A phenylalanine on a loop of the target, a bacterial lipoyl-binding domain-containing protein, sits among side chains from the CDRs and framework of the starting nanobody. The structures and binding effects described here all come from computation, not experiment.

Target: MSLIEVRVTFQTFEAEKAEAKFKVLKILVSAGQHVRKDEALFEIETEKATFDFESPADGAVKEIFLKEDPEQEHPHGTTFCTIEVSP

Starting nanobody: QVQLQESGGGLVQAGGSLRLSCAASGTISKVYVMGWYRQAPGKERELVAGINIYLIAEYADSVKSRFTISRDNAKNTVYLQMNSLKPEDTAVYYCAARLASDLKTIYWGQGTQVTVSS

Predicted complex (target, then binder):
Amino acid sequence: MSLIEVRVTFQTFEAEKAEAKFKVLKILVSAGQHVRKDEALFEIETEKATFDFESPADGAVKEIFLKEDPEQEHPHGTTFCTIEVSP
Amino acid sequence: QVQLQESGGGLVQAGGSLRLSCAASGTISKVYVMGWYRQAPGKERELVAGINIYLIAEYADSVKSRFTISRDNAKNTVYLQMNSLKPEDTAVYYCAARLASDLKTIYWGQGTQVTVSS
Repeated sequence: MSLIEVRVTFQTFEAEKAEAKFKVLKILVSAGQHVRKDEALFEIETEKATFDFESPADGAVKEIFLKEDPEQEHPHGTTFCTIEVSP
Repeated sequence: QVQLQESGGGLVQAGGSLRLSCAASGTISKVYVMGWYRQAPGKERELVAGINIYLIAEYADSVKSRFTISRDNAKNTVYLQMNSLKPEDTAVYYCAARLASDLKTIYWGQGTQVTVSS
């Protein structure tokens, strides 16, 4: 078993967008919930639009670090949650 | 694994406009970054513009005020609106993509010729 961090990153081809920020609009999962790869975990808002941010892996959500708050901005790289992945 | 189909290239007079499109297919993985590189004869392939699934874009300095990249996530399609075209924009334009399954690999289209005459 391994624990991975679900970080919100805004990668492009040749630039890291470290100044990019996001807000958490909705949290769609709970601690202890099993999720599949590409399952929506939470809804984010960026400067341009609103999107579901999806799980990078199959596993169980262990800890959620962010709260729903449409006024709170978070920087690039902020960890949303951890997922326990079975090998 | 992923197939990239470009369209929209051609011949245009300086000052004119073209719109490029590229659709990605053949993958179940999310297409995280899409965009365009270009290569003129005798030159290295260079980034023109890229856009990620959160619609955050990057541009080469030489095109920043003239080109606009956009994407439709539902269609896995990226668009490049090219305005105020100059002869130095003449190149083969290659669609490029990164998949969520492997963020280190860039996949390439076949290329479409853009020719800007003076």

Numbering is sequential along each chain, rather than by an antibody scheme. Each design is made from the running best and compared with it.

## Design 1: position 53

What does I to V at position 53 do? It is predicted to be harmless, ranking about the same, and is not kept. Both side chains only graze target F51, so the missing methyl group probably has little work to do.

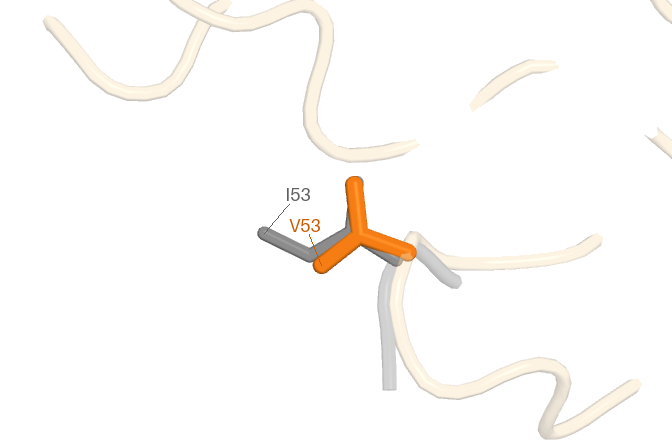
I to V at position 53, with the old side chain gray, the new one orange and no target residue (blue in close-ups) near enough to draw. In every panel, a dashed line is a polar contact in that particular model; the text counts only contacts that most of the models share.

## Design 2: position 98

How does R to M at position 98, in CDR3, compare? It ranks about the same, and arginine stays. Arginine lies against target F13 and hydrogen-bonds to the backbone of T12 and F13. Methionine keeps only the packing, which suggests those bonds are dispensable.

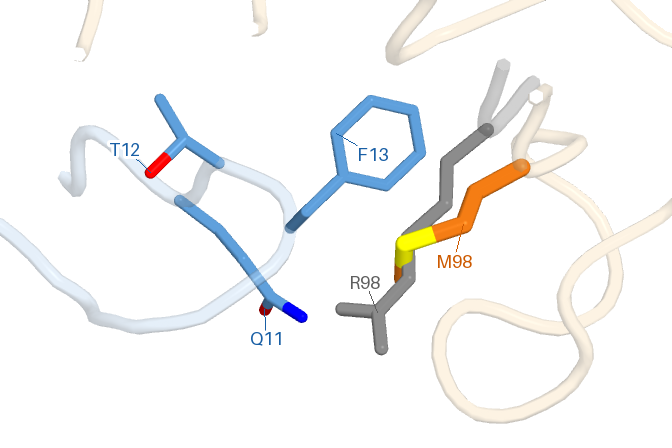
R to M at position 98, beside target Q11, T12 and F13.

## Design 3: positions 28, 30, 53 and 58

What follows from I to V at position 28, K to F at 30, I to V at 53 and E to D at 58? The design is predicted to bind worse, and its placement is uncertain. Phenylalanine cannot make binder K30's salt bridge to target E54. Aspartate may be too short to replace binder E58, which hydrogen-bonds to target T12 and the backbone of F13, E14 and A15. Neither explanation is tested alone.

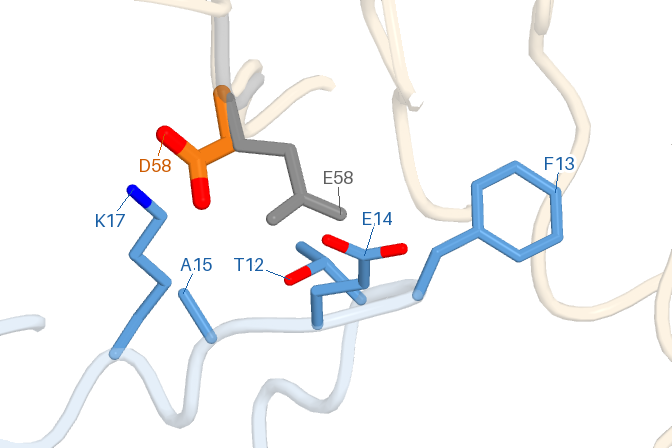
E to D at position 58, laid onto the earlier pose near target T12, F13, E14, A15 and K17.

## Design 4: position 52

What about N to R at position 52, in CDR2? This is predicted to diminish binding, and no reliable pose emerges. Asparagine hydrogen-bonds to the backbone of target Q11. Arginine can also donate hydrogen bonds, but may be too long to make this one.

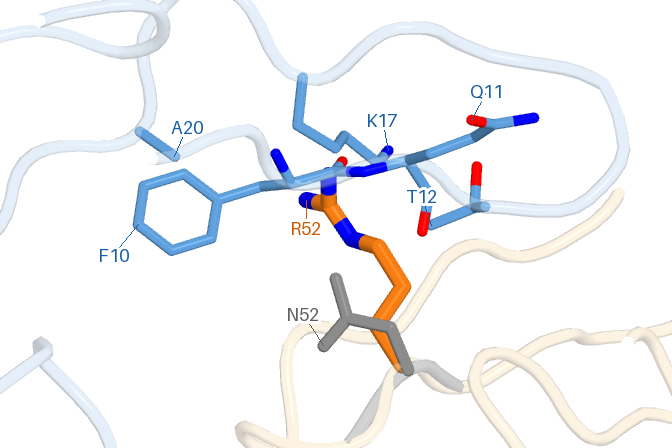
N to R at position 52, laid onto the earlier pose near target F10, Q11, T12, K17 and A20.

## Design 5: position 96

How does A to M at position 96 fare? It ranks worse, with no dependable arrangement of the complex. The small CDR3 alanine already rests against target F13, so methionine may intrude on the ring's space.

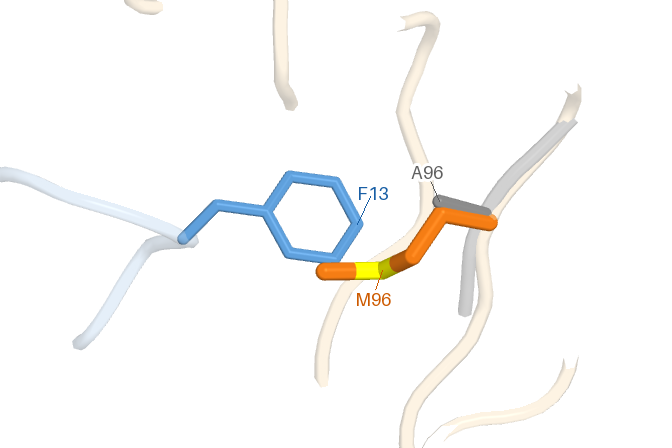
A to M at position 96, laid onto the earlier pose beside target F13.

## Design 6: positions 33, 34, 56 and 98

What comes of V to F at position 33, M to F at 34, I to M at 56 and R to L at 98? Together they are predicted to be harmful, leaving the pose unresolved. In the running best, binder V33, M34 and R98 all border target F13, while binder I56 meets target F10 and K17. The new rings could cause crowding, but no single substitution can be blamed.

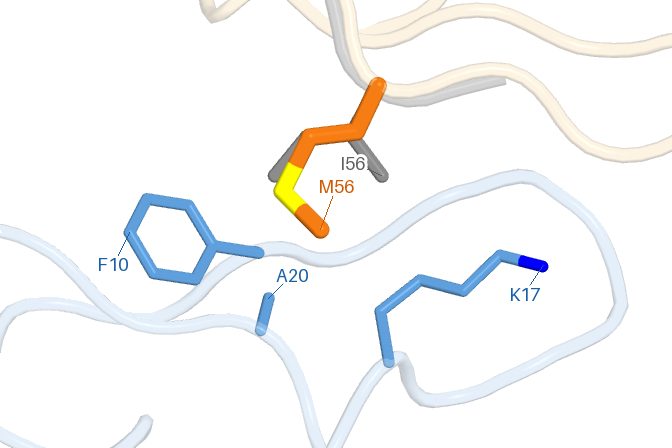
I to M at position 56, laid onto the earlier pose near target F10, K17 and A20.

## Design 7: position 35

What is the effect of G to E at position 35? The nanobody is predicted to bind worse and cannot be placed with confidence. This CDR1 glycine just brushes target F13. Glutamate would add bulk and charge beside a nonpolar ring, and either could be costly.

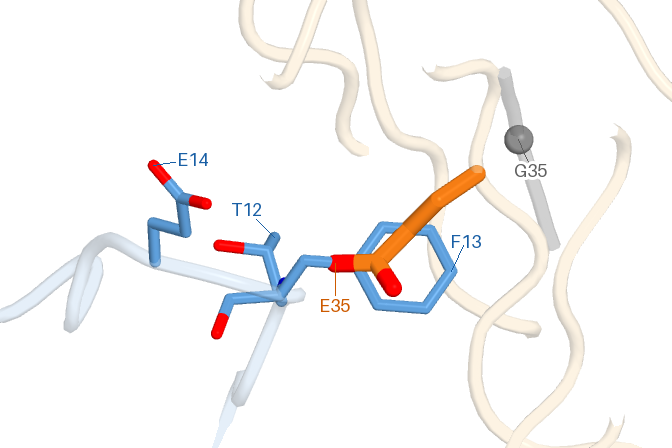
G to E at position 35, laid onto the earlier pose near target T12, F13 and E14.

## Design 8: position 34

And M to W at position 34? It ranks worse, without a trustworthy pose. Methionine has only marginal contact with target F13, which explains little. This position usually faces the nanobody's core, so tryptophan may disturb the support for CDR1.

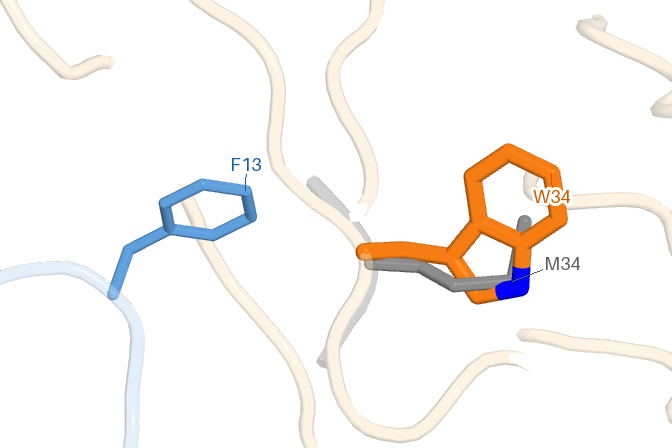
M to W at position 34, with target F13.

## Design 9: position 33

What happens with V to Y at position 33? Binding is predicted to diminish, and the pose becomes uncertain. Valine sits against target T12 and F13, where a ring may not fit. That agrees with design 6, which has phenylalanine here among other substitutions.

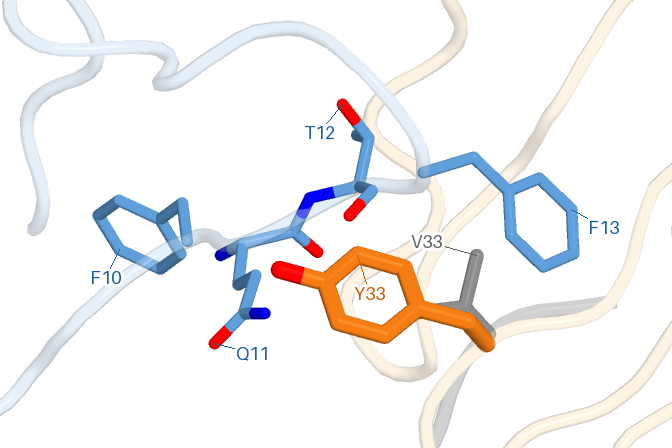
V to Y at position 33, laid onto the earlier pose near target F10, Q11, T12 and F13.

## Design 10: position 53

How does I to M at position 53 turn out? It is predicted to bind better and becomes the running best. Like isoleucine and valine, methionine scarcely reaches target F51, but binder Y32 gains a hydrogen bond to the backbone of target Q11. The benefit may be indirect, with an unbranched side chain letting the neighboring loops settle differently.

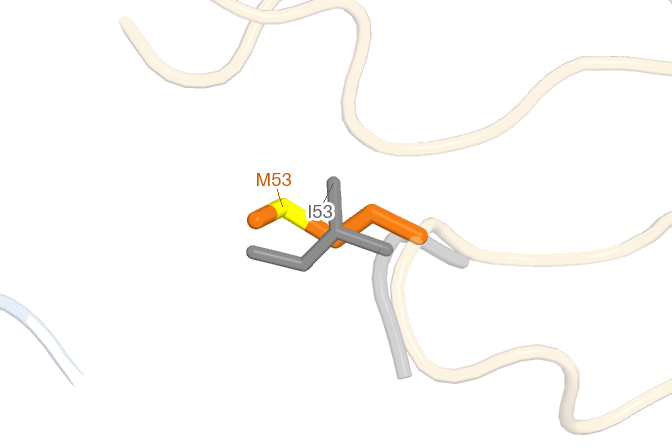
I to M at position 53, with no target residue close enough to draw.

## Design 11: position 97

What does A to F at position 97 bring? It is predicted to be harmless but no improvement, so alanine remains. Both residues make only glancing contact with target F13, suggesting that the added ring points away from the interface.

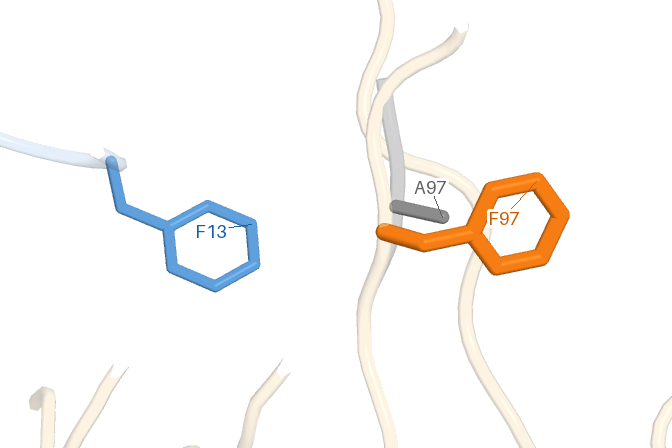
A to F at position 97, with target F13.

## Design 12: position 56

Where does I to F at position 56 lead? It is predicted to boost binding and is carried forward. Isoleucine, in CDR2, contacts target F10 and K17. Phenylalanine keeps these and also reaches A20, T46, E47 and K48. Its broad face probably covers more of this patch, where even charged residues offer nonpolar carbon chains to lean on.

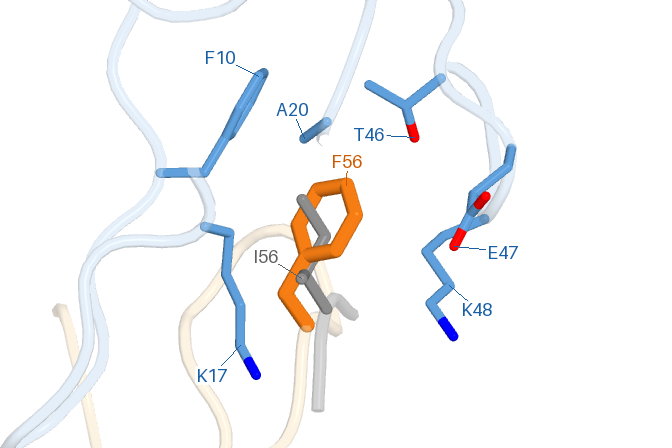
I to F at position 56, among target F10, K17, A20, T46, E47 and K48.

## Design 13: position 52

What results from N to A at position 52? The design ranks far worse, and no convincing pose is found. Alanine's side chain cannot make the hydrogen bond to target Q11's backbone. Together with the arginine result, this suggests the position needs a polar group at the right distance.

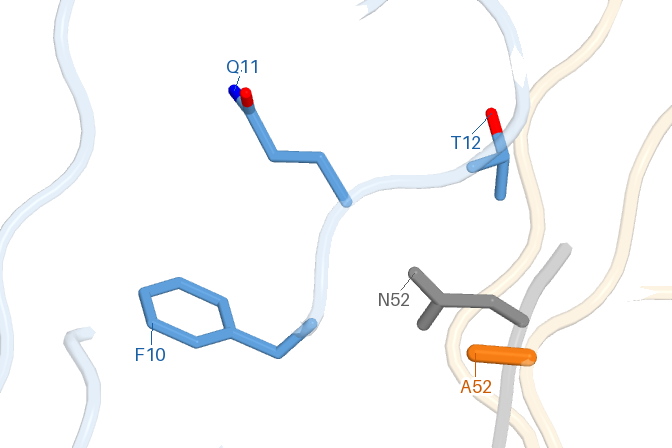
N to A at position 52, near target F10, Q11 and T12.

## Design 14: positions 28, 57, 100 and 103

What do I to S at position 28, A to T at 57, A to S at 100 and L to G at 103 do together? They are predicted to be helpful, and all enter the running best.

Binder positions 28 and 103 have no lasting contact with the target before or after. Position 57 keeps its backbone hydrogen bond to target K17, and the new S100 skims target K37. Elsewhere, binder S29 gains a hydrogen bond to target D38, while binder R98 loses its bond to the backbone of target F13. The loops may have shifted, but the credit cannot be divided.

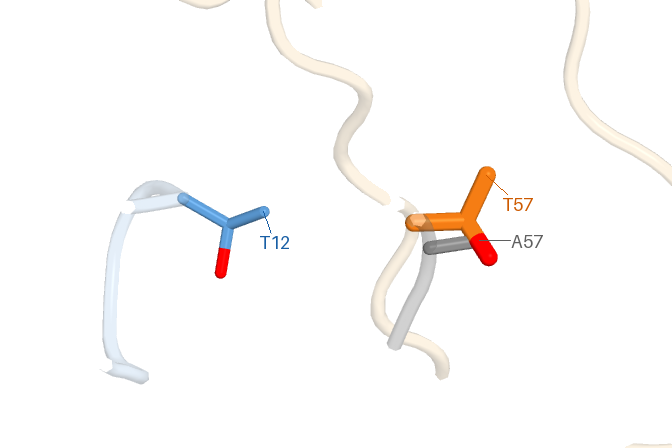
A to T at position 57, near target T12.

## Design 15: position 56

How does F to L at position 56 compare? It is predicted to bind worse. Leucine retains target F10, K17 and K48 but loses A20, T46 and E47, apparently covering less than the ring. New packing of binder Y54 on target I44, and of binder R98 on target F13, does not seem to compensate.

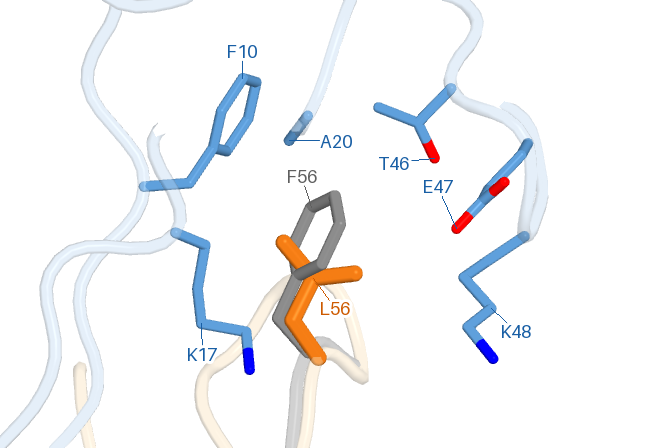
F to L at position 56, among target F10, K17, A20, T46, E47 and K48.

## Design 16: position 56

What about F to I at position 56? This ranks far worse. Contact shrinks back to target F10 and K17, giving up A20, T46, E47 and K48. The reversal supports design 12: being hydrophobic seems insufficient without the ring's reach.

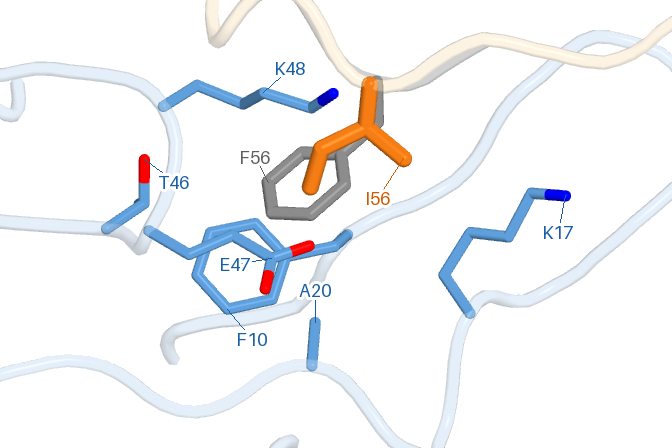
F to I at position 56, among target F10, K17, A20, T46, E47 and K48.

## Design 17: position 50

What does G to I at position 50 change? The nanobody is predicted to bind far worse. Glycine hardly meets target F13, whereas isoleucine presses against T12, F13 and E14, and binder R98 gains packing on F13. However, binder L47 loses target F13, and binder E58 loses both its packing on target T12 and its hydrogen bond to the F13 backbone. The added bulk probably nudges the target loop out of its seat.

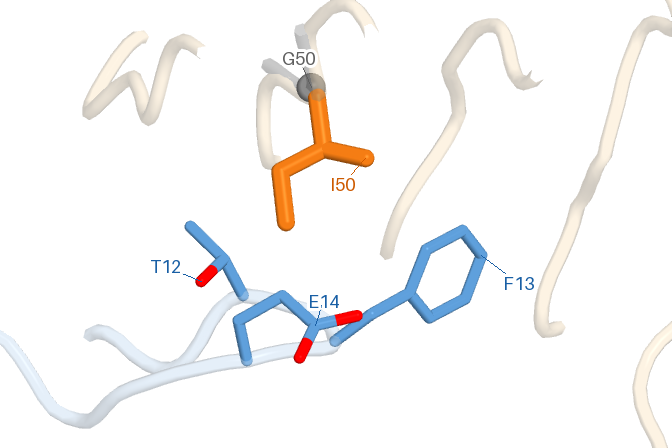
G to I at position 50, beside target T12, F13 and E14.

## Design 18: position 56

How does F to N at position 56 fare? It is predicted to be harmful. Of the ring's partners, the small, polar asparagine keeps only target K17, again suggesting that coverage matters. The contacts do not explain why isoleucine, which also keeps target F10, suffers the larger drop.

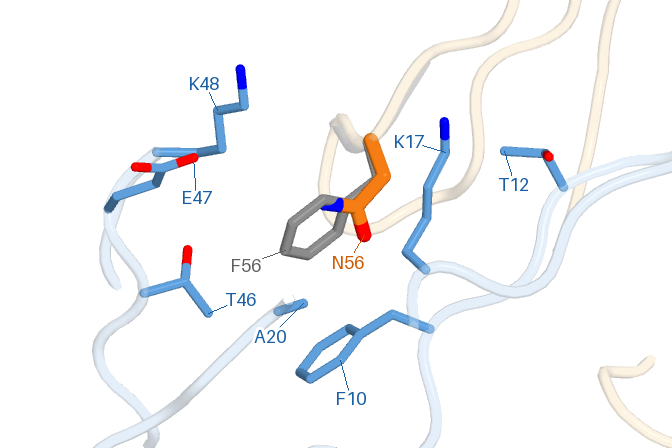
F to N at position 56, near target F10, T12, K17, A20, T46, E47 and K48.

## What the predictions favor

Design 14 is the best overall. It ranks far better than the start, with a moderately confident predicted interface, and carries the substitutions S28, M53, F56, T57, S100 and G103.

Final nanobody: QVQLQESGGGLVQAGGSLRLSCAASGTSSKVYVMGWYRQAPGKERELVAGINMYLFTEYADSVKSRFTISRDNAKNTVYLQMNSLKPEDTAVYYCAARLSSDGKTIYWGQGTQVTVSS

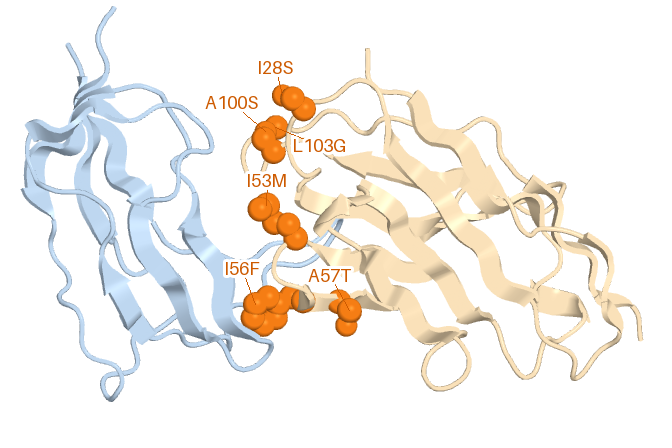
The final complex, with the target pale blue, the binder pale orange and side chains that differ from the start as orange spheres.

The predictions favor a close fit around target F13, supplied by binder V33, Y37, L47, E58 and A96. They favor keeping binder positions 33, 35, 50 and 96 small, since larger side chains at each rank worse. Tryptophan at 34 is also best avoided, whereas 97 tolerates a ring and 98 can do without arginine.

The target loop's backbone offers hydrogen bonds, and asparagine at binder position 52 is preferred over both a longer and a shorter replacement. Binder E58 bonds along the same loop, and binder K30 pairs with target E54, though neither is tested alone. Binder Y54, never varied, lies against target F10, F51 and F53.

Among the residues tried, the predictions prefer methionine at binder position 53, probably for an indirect effect, and phenylalanine at 56, where it spans target F10, K17, A20 and T46 to K48. They favor a broad aromatic side chain on that patch, and room for the target's own ring at F13.